Q: The target is a bacterial PemK family transcriptional regulator: MRRGEVWWANLPAPMGKRPVVLLSRDEAYPIRSAITVAEVTTRVRGIPVEVPLGPEDGLPKKCVVNLDTIATIRKELLIERIALLRREKIEQINNSIKFALALP

The starting binder is a nanobody, numbered sequentially along its chain: QVQLQESGGGLVQAGGSLRLSCTTSGFTISDYILSWFRQAPGEEREFVGRIIGANGSTRYADSVKGRFTISRDNAKNTFYLQMNSLKTEDTAVYYCAAWGTDEEERYWGQGTQVTVSS

Computed backbone of the complex, before any changes:
């Protein structure tokens, strides 16, 4: 597990099984029982907290990661790795996190 | 109604080749990740490889890289596993599967037996 991986995960009800992007720092995964993620969804609103993803990123079709849906989940809820995002997408995600959380 | 059905399994000697097919209905494969898995007796189900229906991009498990090739035919709603240079450790039941981003569950085929004899 690394930051920027996309995983199939069991999110708490009502969301259920969804792809998520791993957001915790790389050092957390071998040590922590819980990790921070953001939801991937096909519901696109076109707002700054969304970063576009698609087949070029290893997803079935066009979608977004939504940085307003940052959550901490138990690591055991991660089912299967789907992809590793490219550096450019990770940088876009970093910028959207700053926007979503009002960081400088 | 979603259905996936594997075909093409059988008995083959080590070093030989075999082509599996997964015929699908009830969904458009170009919207899905299309995968092959295998399970040997007493072992957990193991990822073999996948193809992204939209763009044809593939990824393989290290154990099969260079020997196995996944392809698809969107017009036939079918995808394939070409297995070359087969080894006895490739003996397993092979399953096809499909995932969509909005799907809560992976769709599975029933499996087809592949047996590689020495």
């Amino acid at each position: 597990m690394r930051r920027g991986e996309v995983w199939w995960a069991n999110l708490p009800a009502p969301m259920g099984k969804r792809p998520v992007v791993l957001l915790s720092r790389d050092e957390a995964y071998p040590i922590r029982s819980a990790i921070t993620v953001a939801e991937v969804t096909t519901r696109v609103r076109g707002i700054p907290v969304e970063v576009p993803l698609g087949p070029e990123d290893g997803l079935p079709k066009k979608c977004v990661v939504n940085l307003d849906t940052i959550a901490t989940i138990r690591k055991e809820l991660l089912i299967e790795r789907i992809a590793l995002l490219r550096r450019e997408k990770i940088e876009q995600i970093n910028n959207s996190i700053k926007f979503a959380l009002a960081l400088p | 109604q979603v259905q996936l059905q594997e075909s093409g399994g059988g008995l083959v000697q080590a070093g030989g080749s075999l082509r599996l097919s997964c015929t699908t209905s009830g969904f458009t494969i170009s919207d899905y990740i299309l995968s092959w898995f295998r399970q040997a007796p007493g072992e957990e189900r193991e990822f073999v490889g996948r193809i992204i229906g939209a763009n044809g991009s593939t990824r393989y498990a290290d154990s099969v890289k260079g020997r196995f090739t996944i392809s698809r035919d969107n017009a036939k709603n079918t995808f394939y596993l070409q297995m070359n240079s087969l080894k006895t450790e490739d003996t397993a039941v092979y399953y096809c599967a499909a995932w969509g981003t909005d799907e809560e569950e992976r769709y599975w085929g029933q499996g087809t037996q592949v047996t590689v004899s020495s």

A: All structures and outcomes here are predictions, and nothing is measured.

Q: What is the verdict on the binder substitutions Asn55Thr in CDR2, with Gly100Ala and Thr101Ile in CDR3?

A: The starting design has no reliable docking position, so its contacts are unknown. The verdict is unfavourable: predicted binding goes down. The mutant cannot be placed reliably either, and the start remains the parent.

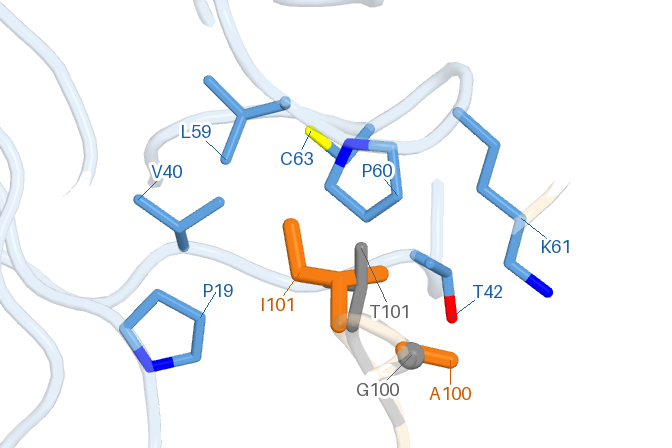
Thr101Ile and Gly100Ala are shown with target Pro19, Thr42, Pro60 and Lys61, with old side chains gray, new ones orange and target residues blue. In every panel, a dashed line is a polar contact in that particular model; the text goes by what most predictions agree on, which may be fewer bonds.

Q: How do Glu103Ile and Glu104Gly, in CDR3, affect recognition?

A: Predicted recognition suffers. Removing these acidic side chains leaves the docking uncertain, so no contact explains why.

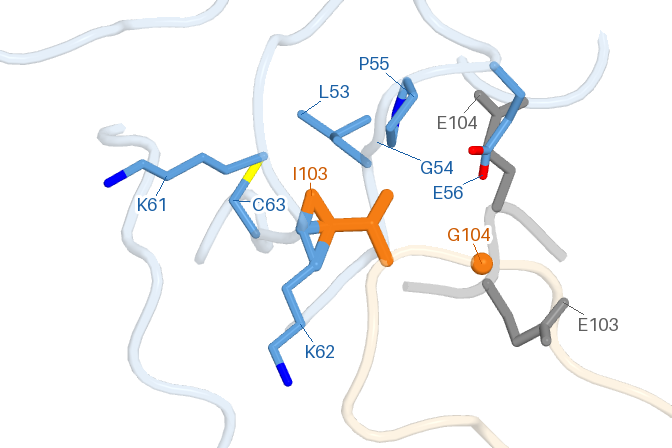
Glu103Ile and Glu104Gly appear with target Pro55, Glu56 and Lys61, the parent overlaid on the mutant's pose.

Q: Is Asp31Phe in CDR1, with Trp99Tyr and Arg106Lys in CDR3, an improvement on the parent?

A: No, it is a predicted step backward. An added aromatic ring and two conservative swaps still give no dependable interface.

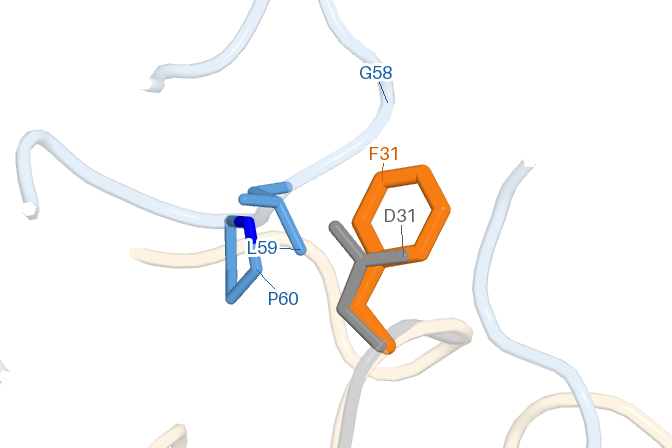
Asp31Phe appears with target Gly58, Leu59 and Pro60, the parent overlaid on the mutant's pose.

Q: Are Ala54Lys in CDR2 and Arg106Phe in CDR3 bad news?

A: Yes, for computed binding they are. The placement stays unresolved, and so does the cause.

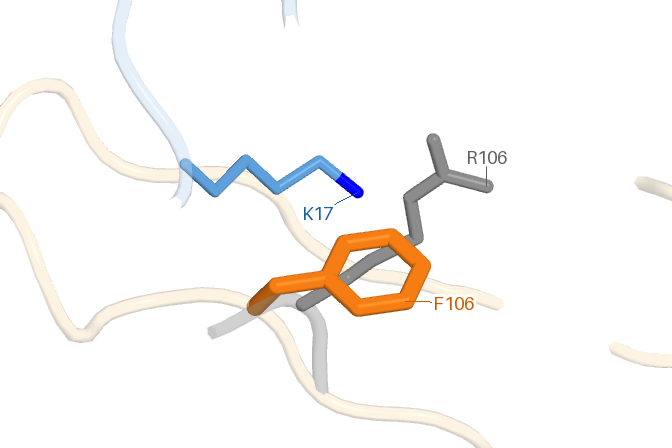
Arg106Phe appears with target Lys17, the parent overlaid on the mutant's pose.

Q: Do Asn55Pro, Gly100Asn and Glu104Arg hurt or help?

A: They are predicted to hurt. They restrict the loop backbones and reverse a charge, but without a trustworthy pose neither effect can be blamed.

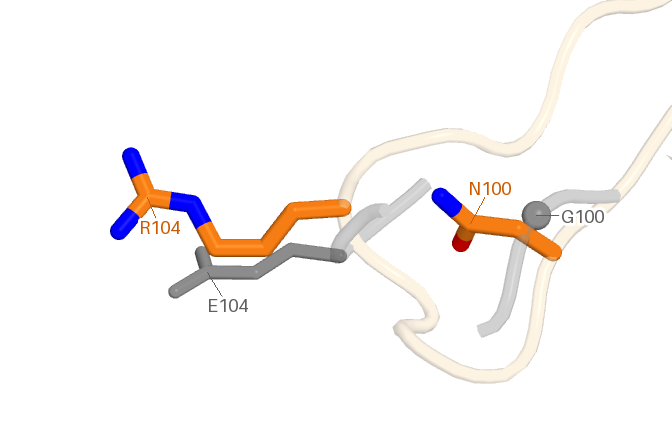
Glu104Arg and Gly100Asn appear with no target residue nearby, the parent overlaid on the mutant's pose.

Q: What verdict goes to Ile33Met in CDR1 with Glu104Ser in CDR3?

A: Favourable: predicted binding rises sharply, and this mutant becomes the parent. It docks in a defined way, with Met33 against target Pro60 and Ser104 against target Lys17. Flexible methionine may fit around the proline ring, while small serine may let CDR3 settle. Neither can be credited alone.

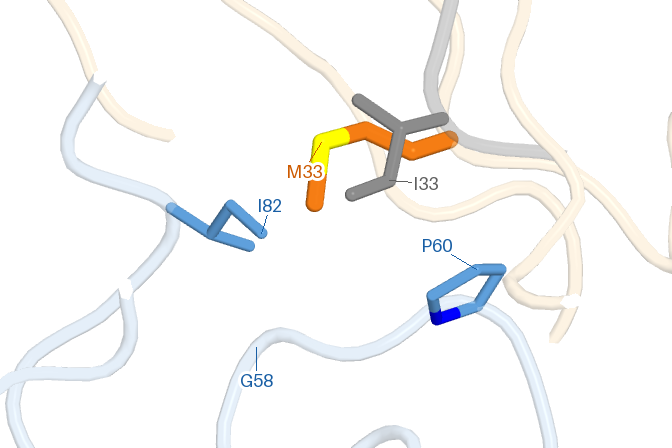
Ile33Met is shown with target Gly58, Pro60 and Ile82.

Q: What do Arg50Asn and Asp102Gln do to recognition?

A: Arg50, in CDR2, only grazes target Gly58. Asp102, in CDR3, makes a backbone hydrogen bond to target Arg18, and both touches and hydrogen-bonds to target Thr42. Predicted recognition suffers badly, and the defined pose is lost. Glutamine may disturb those polar contacts, though losing Arg50 could also matter.

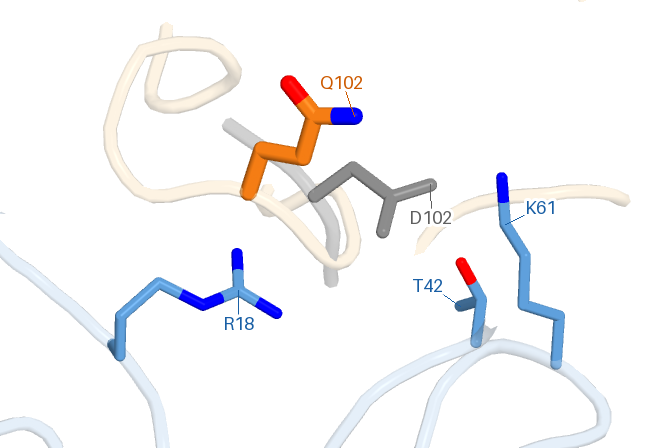
Asp102Gln is overlaid on the parent's pose, with target Arg18, Thr42 and Lys61.

Q: Does Arg50Gln with Gly100Leu improve on the parent?

A: Alongside Arg50's slight contact, Gly100 makes a backbone hydrogen bond to target Lys61. The prediction is a large step backward, with no reliable docking. Leucine may crowd the loop, or Arg50, replaced in both of these mutants, may matter more than its contact suggests.

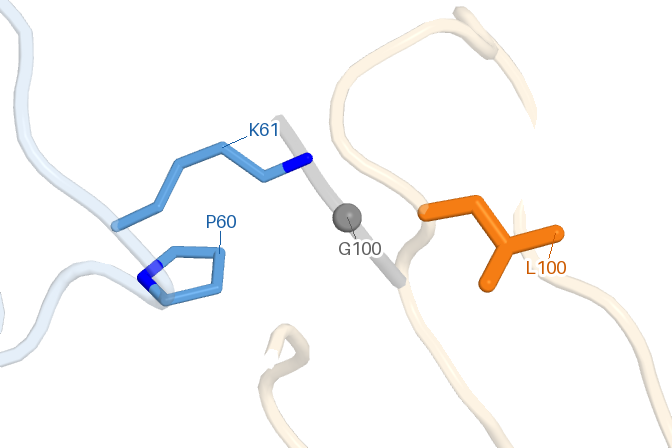
Gly100Leu is overlaid on the parent's pose, with target Pro60 and Lys61.

Q: Is Ser30Gly in CDR1, with Glu103Leu and Ser104Gly, bad news?

A: On the target, Ser30 brushes Pro60, Glu103 brushes Trp8 and Ser104 rests on Lys17. It is very bad news for predicted binding, and the pose becomes uncertain. The glycines may loosen the loops, and leucine may suit this basic neighbourhood less than glutamate.

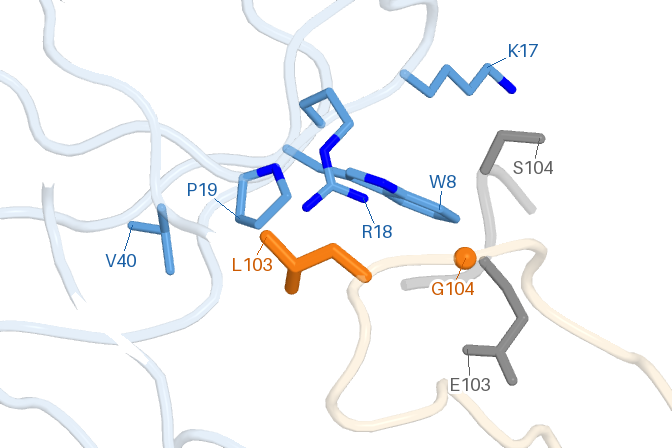
Glu103Leu and Ser104Gly are overlaid on the parent's pose, with target Trp8, Lys17 and Arg18.

Q: Do Ile52Asp and Arg59Pro in CDR2, plus Asp102Glu, help or hurt?

A: Ile52 lies against target Pro55, Gly58 and Leu59, Arg59 sits near the like-charged target Arg81, and Asp102 bonds to target Arg18 and Thr42. The substitutions hurt predicted binding greatly, leaving no settled pose. A charge on a nonpolar patch or a proline distorting the backbone could be responsible, but the effects cannot be separated.

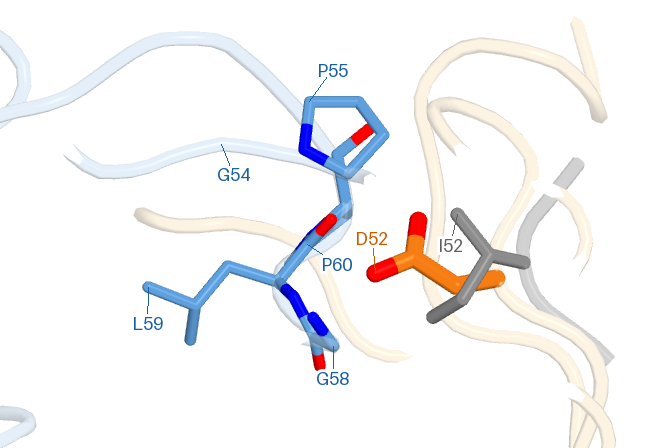
Ile52Asp is overlaid on the parent's pose, with target Pro55, Gly58 and Leu59.

Q: What is the verdict on Gly53Ala in CDR2, with Thr101Ile and Ser104Thr?

A: Gly53 has no lasting contact, and Ser104 meets target Lys17. Thr101 touches target Thr42 and Pro60 and has a backbone hydrogen bond to target Arg18. The verdict is neutral: predicted binding is about flat, and the parent stays.

Ile101 keeps those contacts and adds target Pro19, Lys61 and Cys63, while binder Asp31 also gains packing against that lysine. However, Thr104 only skims the surface, Ala53 stays unengaged and binder Gly100 loses its hydrogen bond. Gains and losses may cancel.

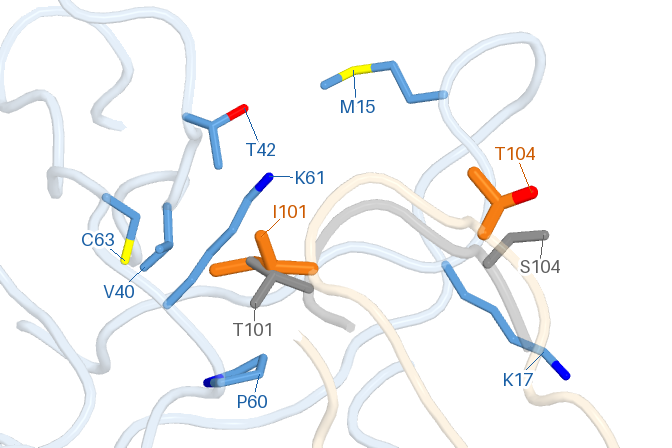
Thr101Ile and Ser104Thr are shown with target Lys17, Thr42, Pro60 and Cys63.

Q: How does recognition respond to Asp31Leu, Asn55Met and Arg106Val?

A: Asp31 grazes target Pro60 and Lys61. Asn55 rests on target Pro55 and hydrogen-bonds to its backbone. Arg106 lies against target Trp8 and forms a salt bridge with target Glu80. Predicted recognition suffers severely, and docking becomes unreliable, plausibly because nonpolar side chains cannot supply the hydrogen bond or the bridge.

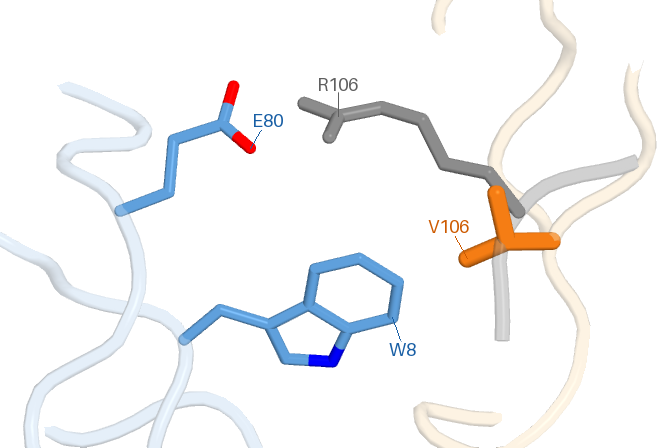
Arg106Val is overlaid on the parent's pose, with target Trp8 and Glu80.

Q: Is the mutant with Asp31Glu, Thr101Ile and Asp102Glu an improvement?

A: On the target, Asp31 skims Pro60 and Lys61, Thr101 and Asp102 both engage Arg18 and Thr42, and Thr101 also meets Pro60. The mutant is a predicted improvement and becomes the parent.

Glu31 remains peripheral. Ile101 loses the backbone bond but nestles among target Pro19, Val40, Thr41, Thr42, Leu59, Pro60, Lys61 and Cys63. Glu102 forms a salt bridge with target Arg18 and hydrogen-bonds to target Thr42, including its backbone. Binder Met33, Phe47 and Glu103 gain contact with target Trp8, Glu80 and Gly16, respectively, while binder Trp99 leaves target Pro19, Pro60 and Ile82.

Isoleucine's nonpolar bulk and glutamate's longer reach may work together. Each also occurs in an earlier mutant that brings no gain, so context appears to matter.

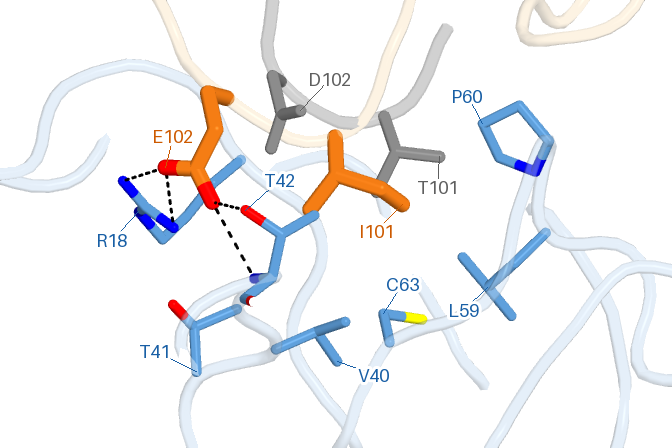
Thr101Ile and Asp102Glu are shown with target Arg18, Val40, Thr42 and Pro60.

Q: Are Ser30Phe and Tyr32Leu in CDR1, with Ile101Leu, bad news?

A: Ser30 and Tyr32 lightly touch target Pro60, while Ile101 fills its pocket. The news is very bad for modelled binding. Phe30 and Leu32 stay marginal, but Leu101 loses target Val40, Thr41 and Leu59. Binder Glu102 loses its bond to the target Thr42 backbone, and the salt bridge to target Lys61 passes from binder Glu105 to Glu31. The pocket probably prefers isoleucine's branching, though the CDR1 substitutions may contribute.

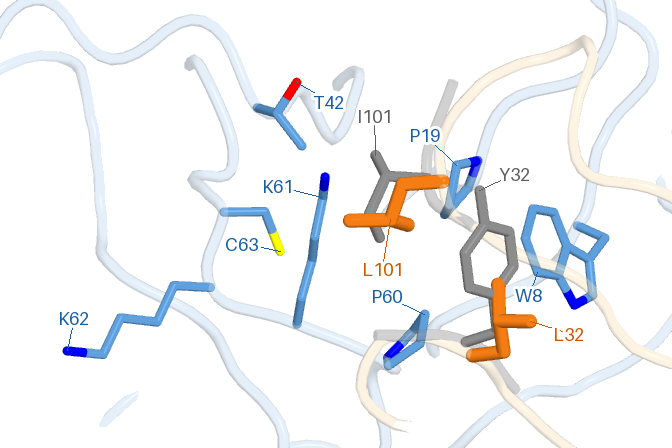
Ile101Leu and Tyr32Leu are shown with target Pro19, Thr42, Pro60 and Lys61.

Q: Do Tyr32Ser, Arg59Asn and Glu103Thr hurt or help?

A: Tyr32 grazes target Pro60, and Glu103 rests on target Gly16 and Lys17. In this parent, Arg59 forms a salt bridge with target Glu80 and hydrogen-bonds to the target Arg81 backbone. The substitutions hurt predicted binding severely, and no clear pose remains. Short, neutral asparagine cannot replace that bridge, which may be part of the cause.

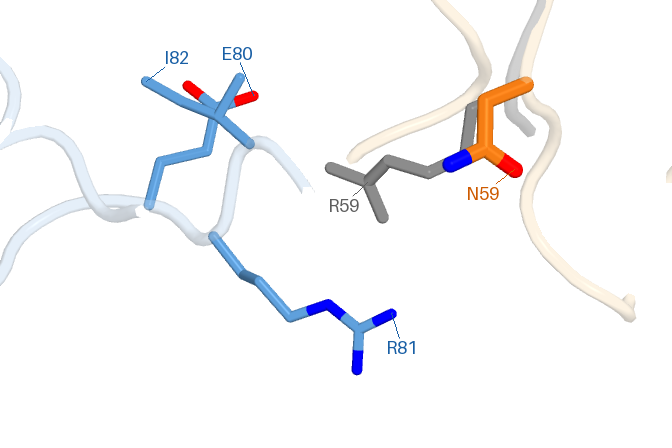
Arg59Asn is shown with target Glu80, Arg81 and Ile82.

Q: What verdict do Arg59Ile and Arg106Ser receive?

A: Arg59 holds target Glu80 and Arg81, while Arg106 now lies against target Lys17 despite their like charges. The verdict is strongly unfavourable: computed binding drops. Ile59 only brushes target Ile82, Ser106 hardly reaches target Lys17, and binder Met33 leaves target Pro60. Losing Arg59's polar contacts is a likely cause, though no mutant isolates it.

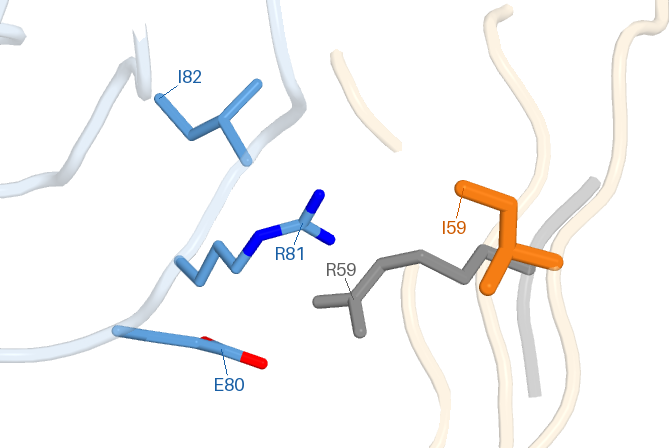
Arg59Ile is shown with target Glu80, Arg81 and Ile82.

Q: How do Glu105Trp and Arg106Ser, both in CDR3, affect recognition?

A: Glu105 forms a salt bridge with target Lys61, and Arg106 leans on target Lys17. Predicted recognition suffers greatly, with no dependable docking. The lost charge pair, tryptophan's bulk or the missing arginine packing could each contribute.

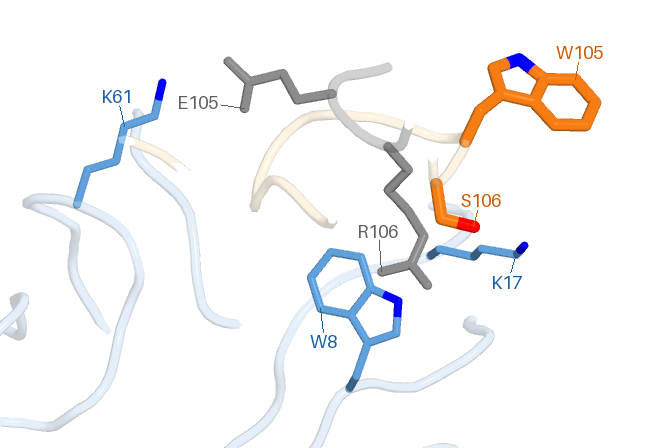
Arg106Ser and Glu105Trp are shown with target Trp8, Lys17 and Lys61.

Q: Does Glu103Leu with Glu105Tyr improve on the parent?

A: Glu103 contacts target Gly16 and Lys17, and Glu105 pairs with target Lys61. The prediction is a long step backward. Leu103 scarcely meets target Lys17, Tyr105 finds no stable partner, and binder Met33 and Phe47 lose their packing. New salt bridges from binder Glu31 to target Lys61 and binder Arg106 to target Glu80 do not compensate. The original glutamates may help align CDR3 against the target's lysines.

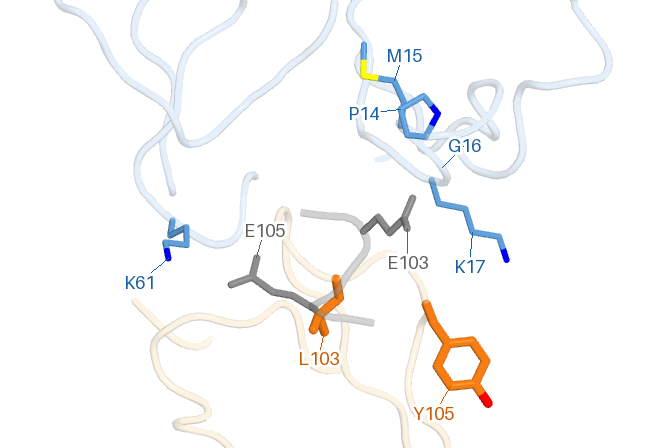
Glu103Leu and Glu105Tyr are shown with target Gly16, Lys17 and Lys61.

Q: Which design is best overall?

A: The one carrying Asp31Glu, Ile33Met, Thr101Ile, Asp102Glu and Glu104Ser, which has a confidently modelled interface and is predicted to bind far better than the start: QVQLQESGGGLVQAGGSLRLSCTTSGFTISEYMLSWFRQAPGEEREFVGRIIGANGSTRYADSVKGRFTISRDNAKNTFYLQMNSLKTEDTAVYYCAAWGIEESERYWGQGTQVTVSS

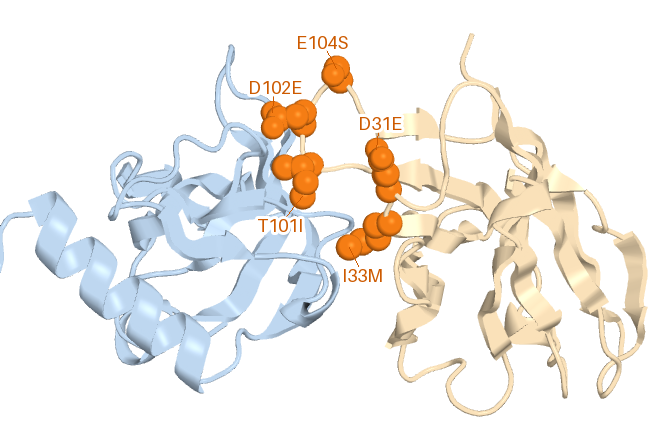
The whole complex shows the target in pale blue and the binder in pale orange, with side chains that differ from the start as orange spheres.

Q: What does this target want from a binder?

A: The predictions favour a nonpolar centre flanked by charges. In CDR3, that means isoleucine at 101 for the pocket around target Val40 and Pro60, with glutamates at 102, 103 and 105 facing target Arg18, Lys17 and Lys61, respectively.

Around that centre, they favour flexible Met33 against target Trp8 and Pro60, aromatic Trp99 against target Trp8, and Ala54 and hydrogen-bonding Asn55 at target Pro55. Long, positive Arg59 pairs with target Glu80, which framework Phe47 also touches, and Arg106 lies along target Lys17.

They disfavour replacing binder Arg50, Arg59 or Arg106, and putting aspartate at 52, leucine at 101 or 103, or an aromatic ring at 105. Every mutant combines substitutions, so these preferences for individual positions remain inferences.